Target, the phospholipase A2 inhibitor and Ly6/PLAUR domain-containing protein-like isoform X1 from Gymnophiona: MGKKKRPPTRQTRKGSKSNHGHLKTAPKCPISPWMSQKWLGAAQSPGDALNCEVCYAENRSCESSSQSCNQDNKYDECQSSTTEIYNGGNMTTIFKKSCVLFPPTCNSSLSFSTQNLTMRFQSRCCNSENCNTDTIILPPKNTTKNGVRCPVCEASYSNICDSKGQIMECTGEEIKCINYVGKINERGWNITQIAYRGCTTKEDCEVLAKLRSDALIEAEFQCTPGISTTA

Starting design, an 80-residue minibinder: MKKKKKSKFAKYMEKKLKKFAKKVKKFKKKGGGGPSSPSDLAKLRQELMQIFFEMQLNPDGDISEDLFKEFAEQVKEVFS

Here is the predicted structure of the unmutated complex.
Amino acid sequence: MGKKKRPPTRQTRKGSKSNHGHLKTAPKCPISPWMSQKWLGAAQSPGDALNCEVCYAENRSCESSSQSCNQDNKYDECQSSTTEIYNGGNMTTIFKKSCVLFPPTCNSSLSFSTQNLTMRFQSRCCNSENCNTDTIILPPKNTTKNGVRCPVCEASYSNICDSKGQIMECTGEEIKCINYVGKINERGWNITQIAYRGCTTKEDCEVLAKLRSDALIEAEFQCTPGISTTA
Amino acid sequence: MKKKKKSKFAKYMEKKLKKFAKKVKKFKKKGGGGPSSPSDLAKLRQELMQIFFEMQLNPDGDISEDLFKEFAEQVKEVFS
């Protein structure tokens, strides 16, 4: 259960300074407060903007190149992330490296499952030149049932996903049940609604909450403790 | 006027969605033709959910208005 013997997640996070939310900082703006502090003090010019590796690859090595995060001076971190998606017997692994403005997904390890879909995500963020060179390799999925049971609904493309009494047994670190309704919103119009229910991690619930509070997603969701029964 | 520079991620997502749209057209053209038609519809719906999660986990503005519109159209095609 969550026994990742790799300390690298913490080591990779150590590349991030205390500016990453360990202080009672002022309310978050689109620009990180700790970055603005260093920015102001160092008088960093646009020519000194952070460079990050940039790539996107599906089921192949991520051939990256360095790019400046200098666009609008908004990006202050490098990110490397890996998403594994198991869907109906097919597995897809997605690698991404980019400049980011310290999103709530930084340094997270997330997992969500229905009966036929599992999505796993891990990322590391850092703030030195091209620091995101490493490709994250997710550990094998822990398929050990953990005693938590959750209502499951594969997907509904409306504002409700009715499980209709369907229940799944959760595995590994997926110890929470989620009921999610989200919108994909583009400036002013054309909203798509997606609802789902299943097993998820506590950290996924926390990251979703931060994404919503930062207005990066438009969603309503409930994460609840699963019902553990020994019958 | 609302033109945004497309990132490498946005281009991959557009390509993925276009490939998905072709799958949907093939599925609807034959009435799900071929073996496993009910299973094929379920897989299409699950793939659409996968695309949604990929967009959700990358909230940094990489996704264009055109991609959102195409996604919404595919939702309609798969659930109509």

The site lay mostly on the target's β-strands. Helix 2 of the starting binder faced a largely hydrophobic surface including target Ile85, Phe112, Tyr180 and Ile194. Helix 1 met target Tyr56, Glu58 and Lys96, and helix 3 covered target Tyr157 and Ile184. All structures were computed, and each effect reflects how a predicted interface scored, not a measurement.

## Round 1: Lys69Phe

Lys69Phe, in binder helix 3, was predicted to be very harmful. The lysine had made no consistent contact with the target, and the variant could not be placed with confidence. The contacts did not explain so large a loss, and the starting design remained the running best.

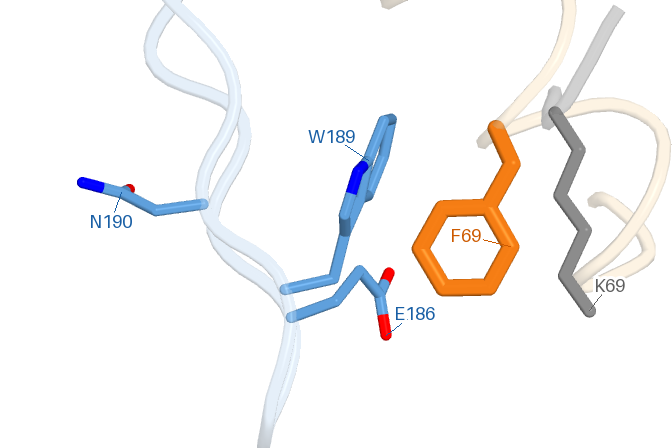
Lys69Phe near target Glu186, Trp189 and Asn190, with the old side chain gray, the new one orange and target residues blue. The close-ups each come from a single predicted structure, whose polar contacts are dashed; some don't hold up in repeat predictions, and the text doesn't count them.

## Round 2: Gln46Glu

The helix 2 mutation Gln46Glu was far inferior by the score. The glutamine had only grazed target Asn87, Gly88, Asn116 and Glu154, and with glutamate no reliable binding mode emerged. Since the two side chains are nearly identical in shape, repulsion from target Glu154 was a plausible cause.

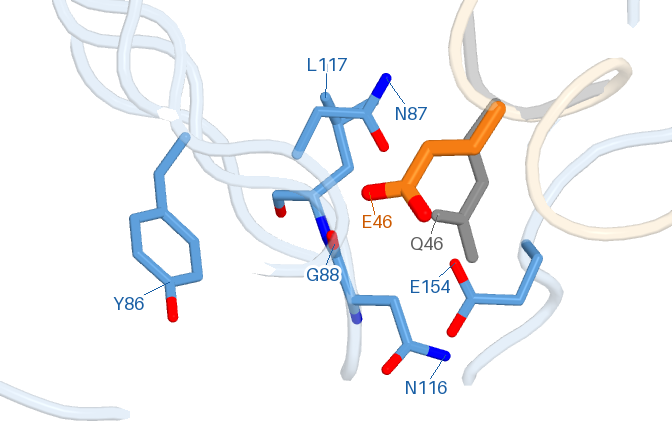
Gln46Glu, overlaid on the earlier pose, with target Asn87, Asn116 and Glu154.

## Round 3: Lys4Gln and Ala72Leu

Together, Lys4Gln in the binder's N-terminal loop and Ala72Leu in helix 3 were predicted to do great harm. Binder Lys4 had no regular partner, Ala72 lightly touched target Thr192, and the variant's placement was uncertain. The larger leucine may have crowded the target, although its effect was not isolated.

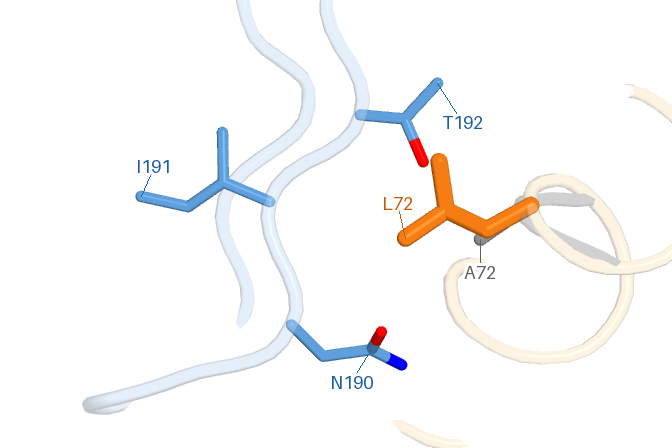
Ala72Leu, overlaid on the earlier pose, with target Asn190, Ile191 and Thr192.

## Round 4: Gln50His

Gln50His in helix 2 scored far below the running best. The glutamine had rested against target Ile85 and hydrogen-bonded to target Asn87, whereas the histidine variant gave no dependable complex. A rigid polar ring perhaps suited neither role.

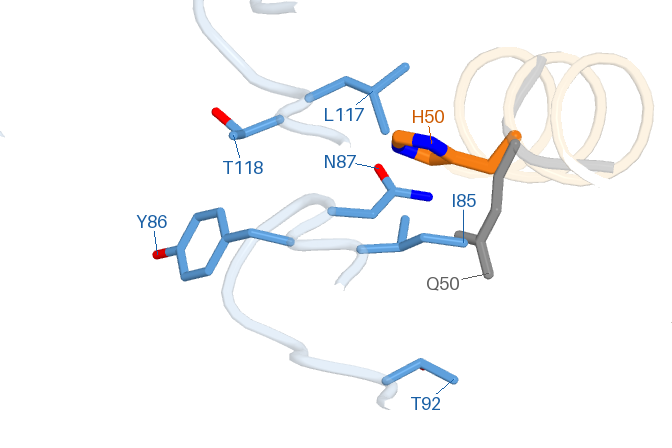
Gln50His, overlaid on the earlier pose, with target Ile85, Asn87 and Thr92.

## Round 5: Leu57Met and Glu65Asn

Combining Leu57Met in helix 2 with Glu65Asn in helix 3 was predicted to be very harmful. Binder Leu57 had lain against target Met119 and Phe121, while Glu65 had no lasting contact. The variant could not be positioned reliably; disturbed hydrophobic packing was one possible reason, but neither mutation was tested alone.

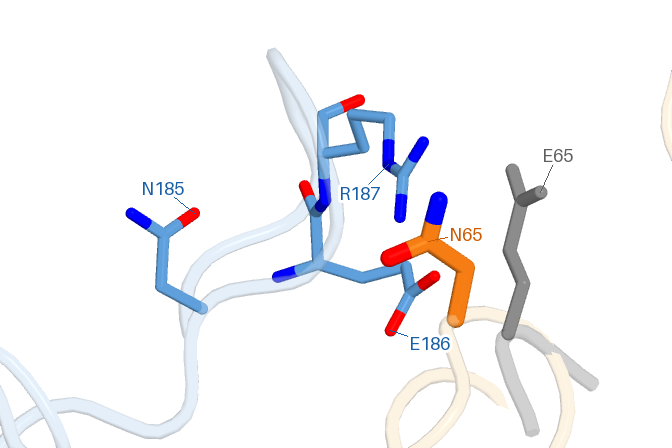
Glu65Asn, overlaid on the earlier pose, with target Asn185, Glu186 and Arg187.

## Round 6: Gln50Ile and Gln56Trp

The helix 2 pair Gln50Ile and Gln56Trp was superior by the score. Binder Ile50 kept the contact with target Ile85 but gave up the hydrogen bond to Asn87. Binder Gln56 had hydrogen-bonded to target Tyr180, whereas the tryptophan reached Leu208 and Leu211, and the binder shifted. Covering these aliphatic residues with nonpolar side chains probably outweighed the lost bonds, though the credit could not be divided. Both mutations were carried forward.

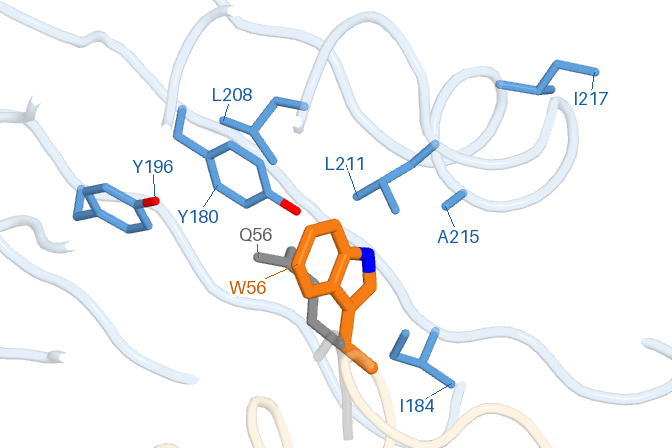
Gln56Trp with target Tyr180, Leu208 and Leu211.

## Round 7: Lys69Trp

Lys69Trp was predicted to be harmful. In the running best, this helix 3 lysine lay against target Trp189. Tryptophan kept that partner, but the binder moved, separating its Leu48 from target Thr192 and its Met49 from target Ser156. As with phenylalanine earlier, an aromatic ring here may have been hard to accommodate.

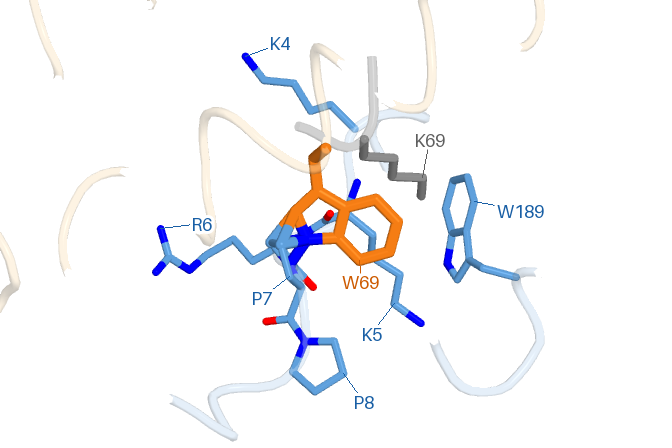
Lys69Trp, with the old binder overlaid on the new pose, near target Arg6, Pro7 and Trp189.

## Round 8: Phe71Gln

By the score, Phe71Gln in helix 3 was inferior. The phenylalanine had packed against target Ile191, which the glutamine scarcely reached. New helix 1 contacts in the shifted complex did not compensate, suggesting that this position needed a sizeable hydrophobic side chain.

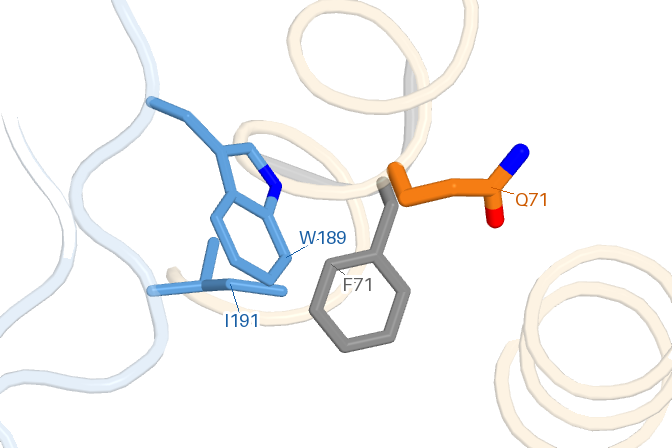
Phe71Gln with target Trp189 and Ile191.

## Round 9: Phe53Tyr and Asn58Ala

Phe53Tyr in helix 2, with Asn58Ala in the following loop, was predicted to be harmful. Binder Phe53 had sat among target Phe112, Leu117, Ile194 and Tyr196; tyrosine retained only Phe112 and added Met119. The alanine lost the asparagine's hydrogen bond to target Lys96. Either that loss or a hydroxyl in nonpolar surroundings could have been responsible.

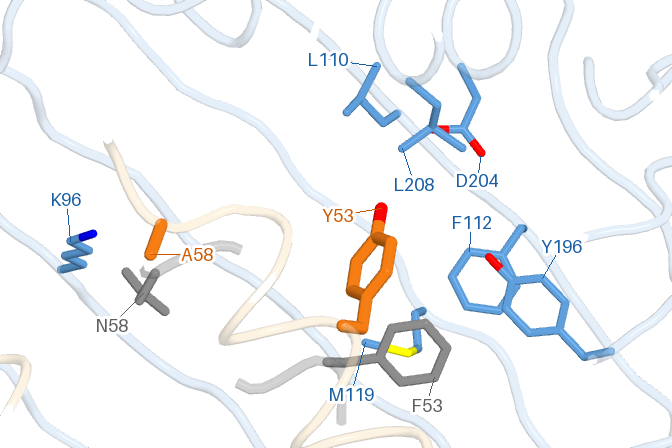
Phe53Tyr and Asn58Ala with target Lys96, Phe112, Met119 and Tyr196.

## Round 10: Phe53Tyr, Glu65Ala and Lys69Arg

A variant joining Phe53Tyr to the helix 3 mutations Glu65Ala and Lys69Arg was inferior by the score. The tyrosine packed only against target Met119. Binder Ala65 lost a salt bridge to target Arg187, while position 69 left target Trp189 to form one with Glu186. The second loss involving Phe53Tyr cast suspicion on its hydroxyl, without isolating it.

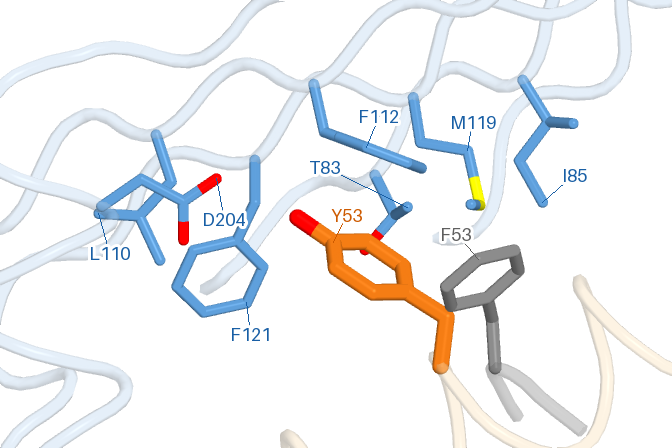
Phe53Tyr with target Ile85, Phe112, Met119 and Phe121.

## Round 11: Phe52His

Phe52His, in helix 2, was predicted to be helpful. Histidine preserved most of the phenylalanine's packing, including that with target Gly182, Ile184 and Ile194, and added hydrogen bonds to target Tyr180 and Thr192. The spot apparently suited a ring that could also satisfy polar neighbours. Although the accompanying shift broke the salt bridge from binder Lys16 to target Glu58, this variant became the running best.

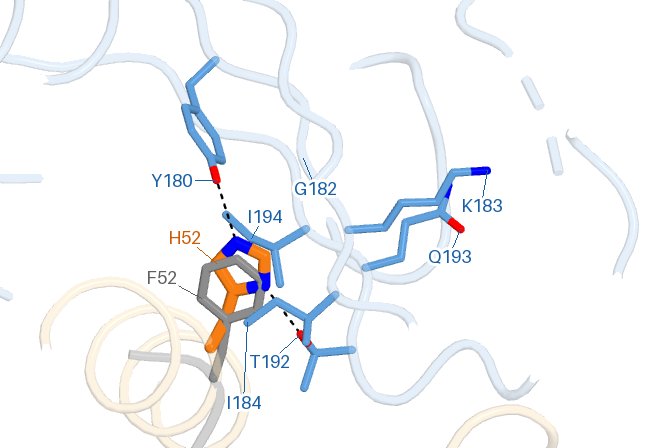
Phe52His with target Tyr180, Ile184, Thr192 and Ile194.

## Round 12: Glu65Leu

The prediction for Glu65Leu in helix 3 was that it was harmless, but no help. Leucine still leaned on target Arg187 without the glutamate's salt bridge, and binder Ile63 gained a backbone hydrogen bond to that arginine. The bridge thus seemed replaceable, and the running best was unchanged.

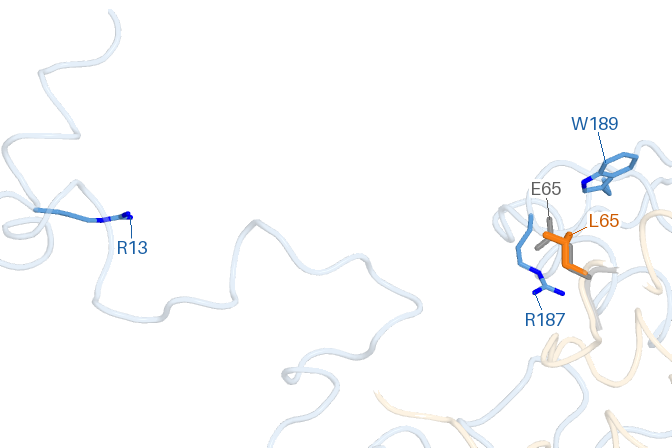
Glu65Leu with target Arg13, Arg187 and Trp189.

## Round 13: Leu48His, Met49Ile and Trp56Leu

Leu48His, Met49Ile and Trp56Leu, all in helix 2, gave a design superior by the score. Binder His48 stayed on target Ile194, left Tyr157 and Thr192, and hydrogen-bonded to Gln193. Binder Ile49 exchanged the methionine's broad packing for target Asn87. Binder Leu56 held target Leu211 and Ile217, trading Val207 and Leu208 for Tyr180. The binder also shifted, restoring the salt bridge from its Lys16 to target Glu58. The gain may have come from this overall reseating, and all three mutations were carried forward.

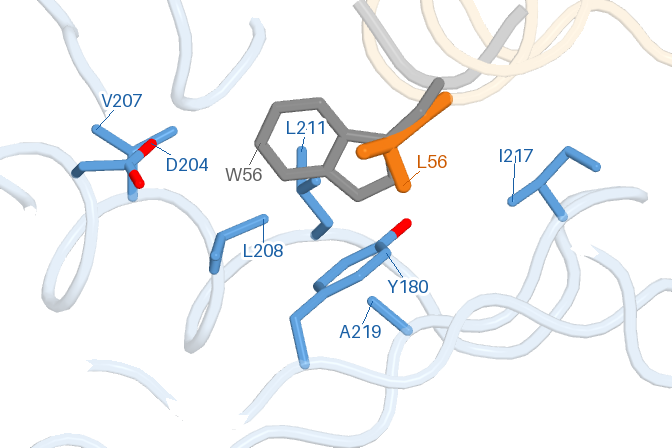
Trp56Leu with target Tyr180, Leu208, Leu211 and Ile217.

## Round 14: Ser7Thr and Gln46Arg

Ser7Thr in the N-terminal loop and Gln46Arg in helix 2 left the score about level and were not kept. Binder position 7 had no stable partner in either form. The arginine retained the hydrogen bond to target Asn87, lost that to Thr92 and met Asn116. Its tolerance, in contrast to glutamate in an earlier design, fitted the idea that negative charge was unwelcome near target Glu154.

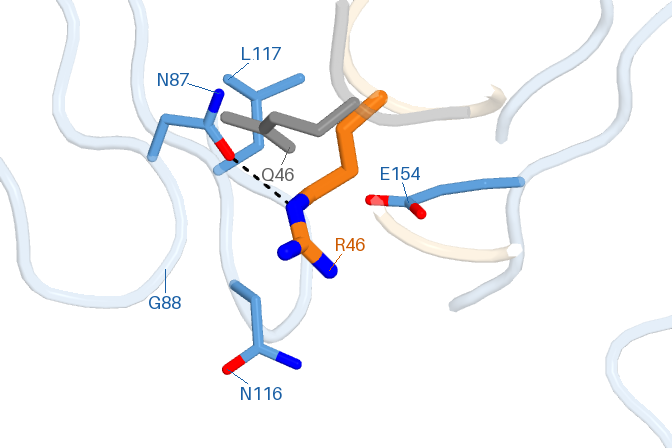
Gln46Arg, with the old binder overlaid on the new pose, near target Asn87, Asn116 and Glu154.

## Round 15: Glu54Leu, Phe68Leu and Glu73Leu

Glu54Leu in helix 2, with Phe68Leu and Glu73Leu in helix 3, was predicted to be harmless but brought no gain. Binder Leu54 removed a like-charge approach to target Glu58 and moved from Ile94 to Ile85 and Met119. Binder Leu68 lost the ring's packing with target Ile184, Leu216 and Ile217, and position 73 lost a faint touch on target Ile191. Gains and losses may have cancelled, and the running best stood.

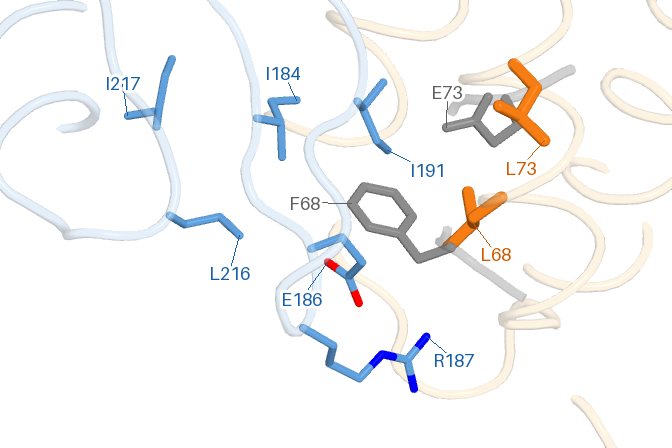
Phe68Leu and Glu73Leu with target Ile184, Ile191, Leu216 and Ile217.

## Round 16: Lys8Gln, Ile49Arg and Lys76Pro

With one mutation in each helix, the Lys8Gln, Ile49Arg and Lys76Pro variant was inferior by the score. Binder Gln8 added a hydrogen bond to target Gln67, and Arg49 left target Asn87 for a salt bridge with Glu154 and a hydrogen bond to Ser156. Binder Pro76 still touched target Tyr157. These contacts did not explain the decline, which may have reflected proline straining helix 3.

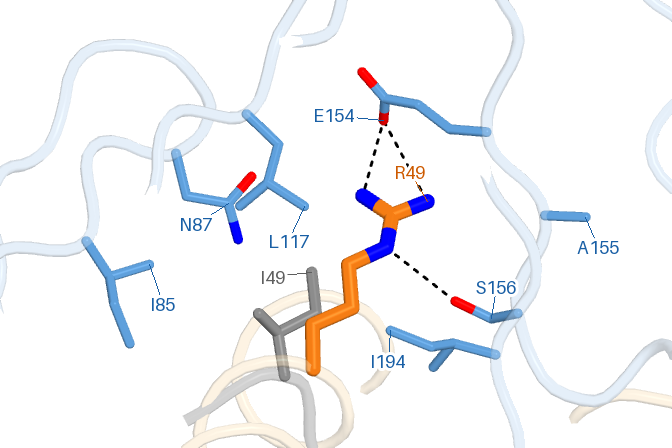
Ile49Arg with target Asn87, Glu154 and Ser156.

## Round 17: Phe68Leu and Ala72Val

The helix 3 pair Phe68Leu and Ala72Val scored about the same as the running best and was not adopted. Of the phenylalanine's partners, binder Leu68 kept only target Leu216, while Val72 added target Trp189 to the alanine's contacts with Ile184 and Ile191. Added bulk at one position possibly offset its removal a turn away.

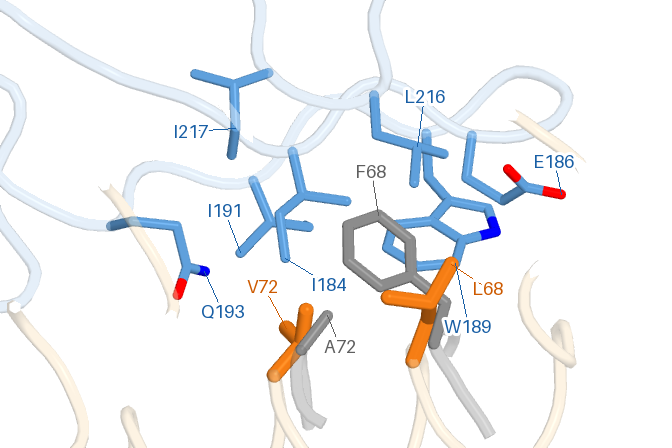
Ala72Val and Phe68Leu with target Ile184, Trp189, Ile191 and Leu216.

## Round 18: Leu56Phe and Phe71Pro

Leu56Phe in helix 2 and Phe71Pro in helix 3 were predicted to be very harmful together. Binder Phe56 kept target Leu211 and Ile217 and swapped Tyr180 for Leu208, resembling the earlier tryptophan. Binder Pro71 lost the packing against target Ile184 and only brushed Ile191. Proline was the likelier cause, because it disrupts helices and replacing Phe71 had already been costly, but it was not tested alone.

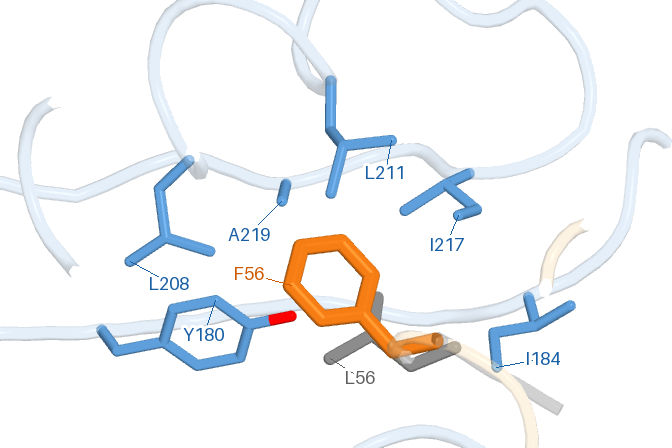
Leu56Phe with target Tyr180, Leu208, Leu211 and Ile217.

## The resulting design

The overall best came from round 13 and was far superior to the start by the score, with a confidently predicted interface. Its net mutations were Leu48His, Met49Ile, Gln50Ile, Phe52His and Gln56Leu.

Final sequence: MKKKKKSKFAKYMEKKLKKFAKKVKKFKKKGGGGPSSPSDLAKLRQEHIIIHFEMLLNPDGDISEDLFKEFAEQVKEVFS

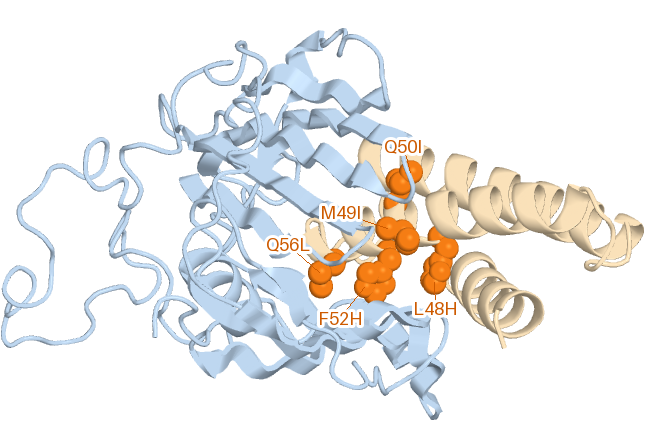
The whole final complex, with the target pale blue, the binder pale orange and side chains that differ from the start as orange spheres.

The predictions favored an interface centred on binder helix 2, with nonpolar side chains on the target's hydrophobic patches: Ile50 on target Ile85, Phe53 on target Phe112 and Tyr196, Leu56 on target Tyr180, Leu211 and Ile217, and Leu57 on target Phe121. Beside these, they favored rings that both packed and hydrogen-bonded, namely binder His52 at target Tyr180 and binder His48 at target Gln193. Only the benefit of His52 was established by a single mutation.

Around this core, the favored design paired binder Gln46 with target Asn87, Asn58 with target Lys96, and Lys16 with target Glu58. Binder Phe9 and Tyr12 covered target Tyr56, and binder Phe71 supplied hydrophobic bulk against target Ile184, while binder positions 65 and 68 tolerated leucine.

On the binder, the predictions disfavored negative charge at position 46, histidine at 50, aromatic residues at 69 and a polar replacement at 71. Less certainly, because the evidence came from combined mutations, they also argued against tyrosine at 53, leucine at 72 and proline within helix 3.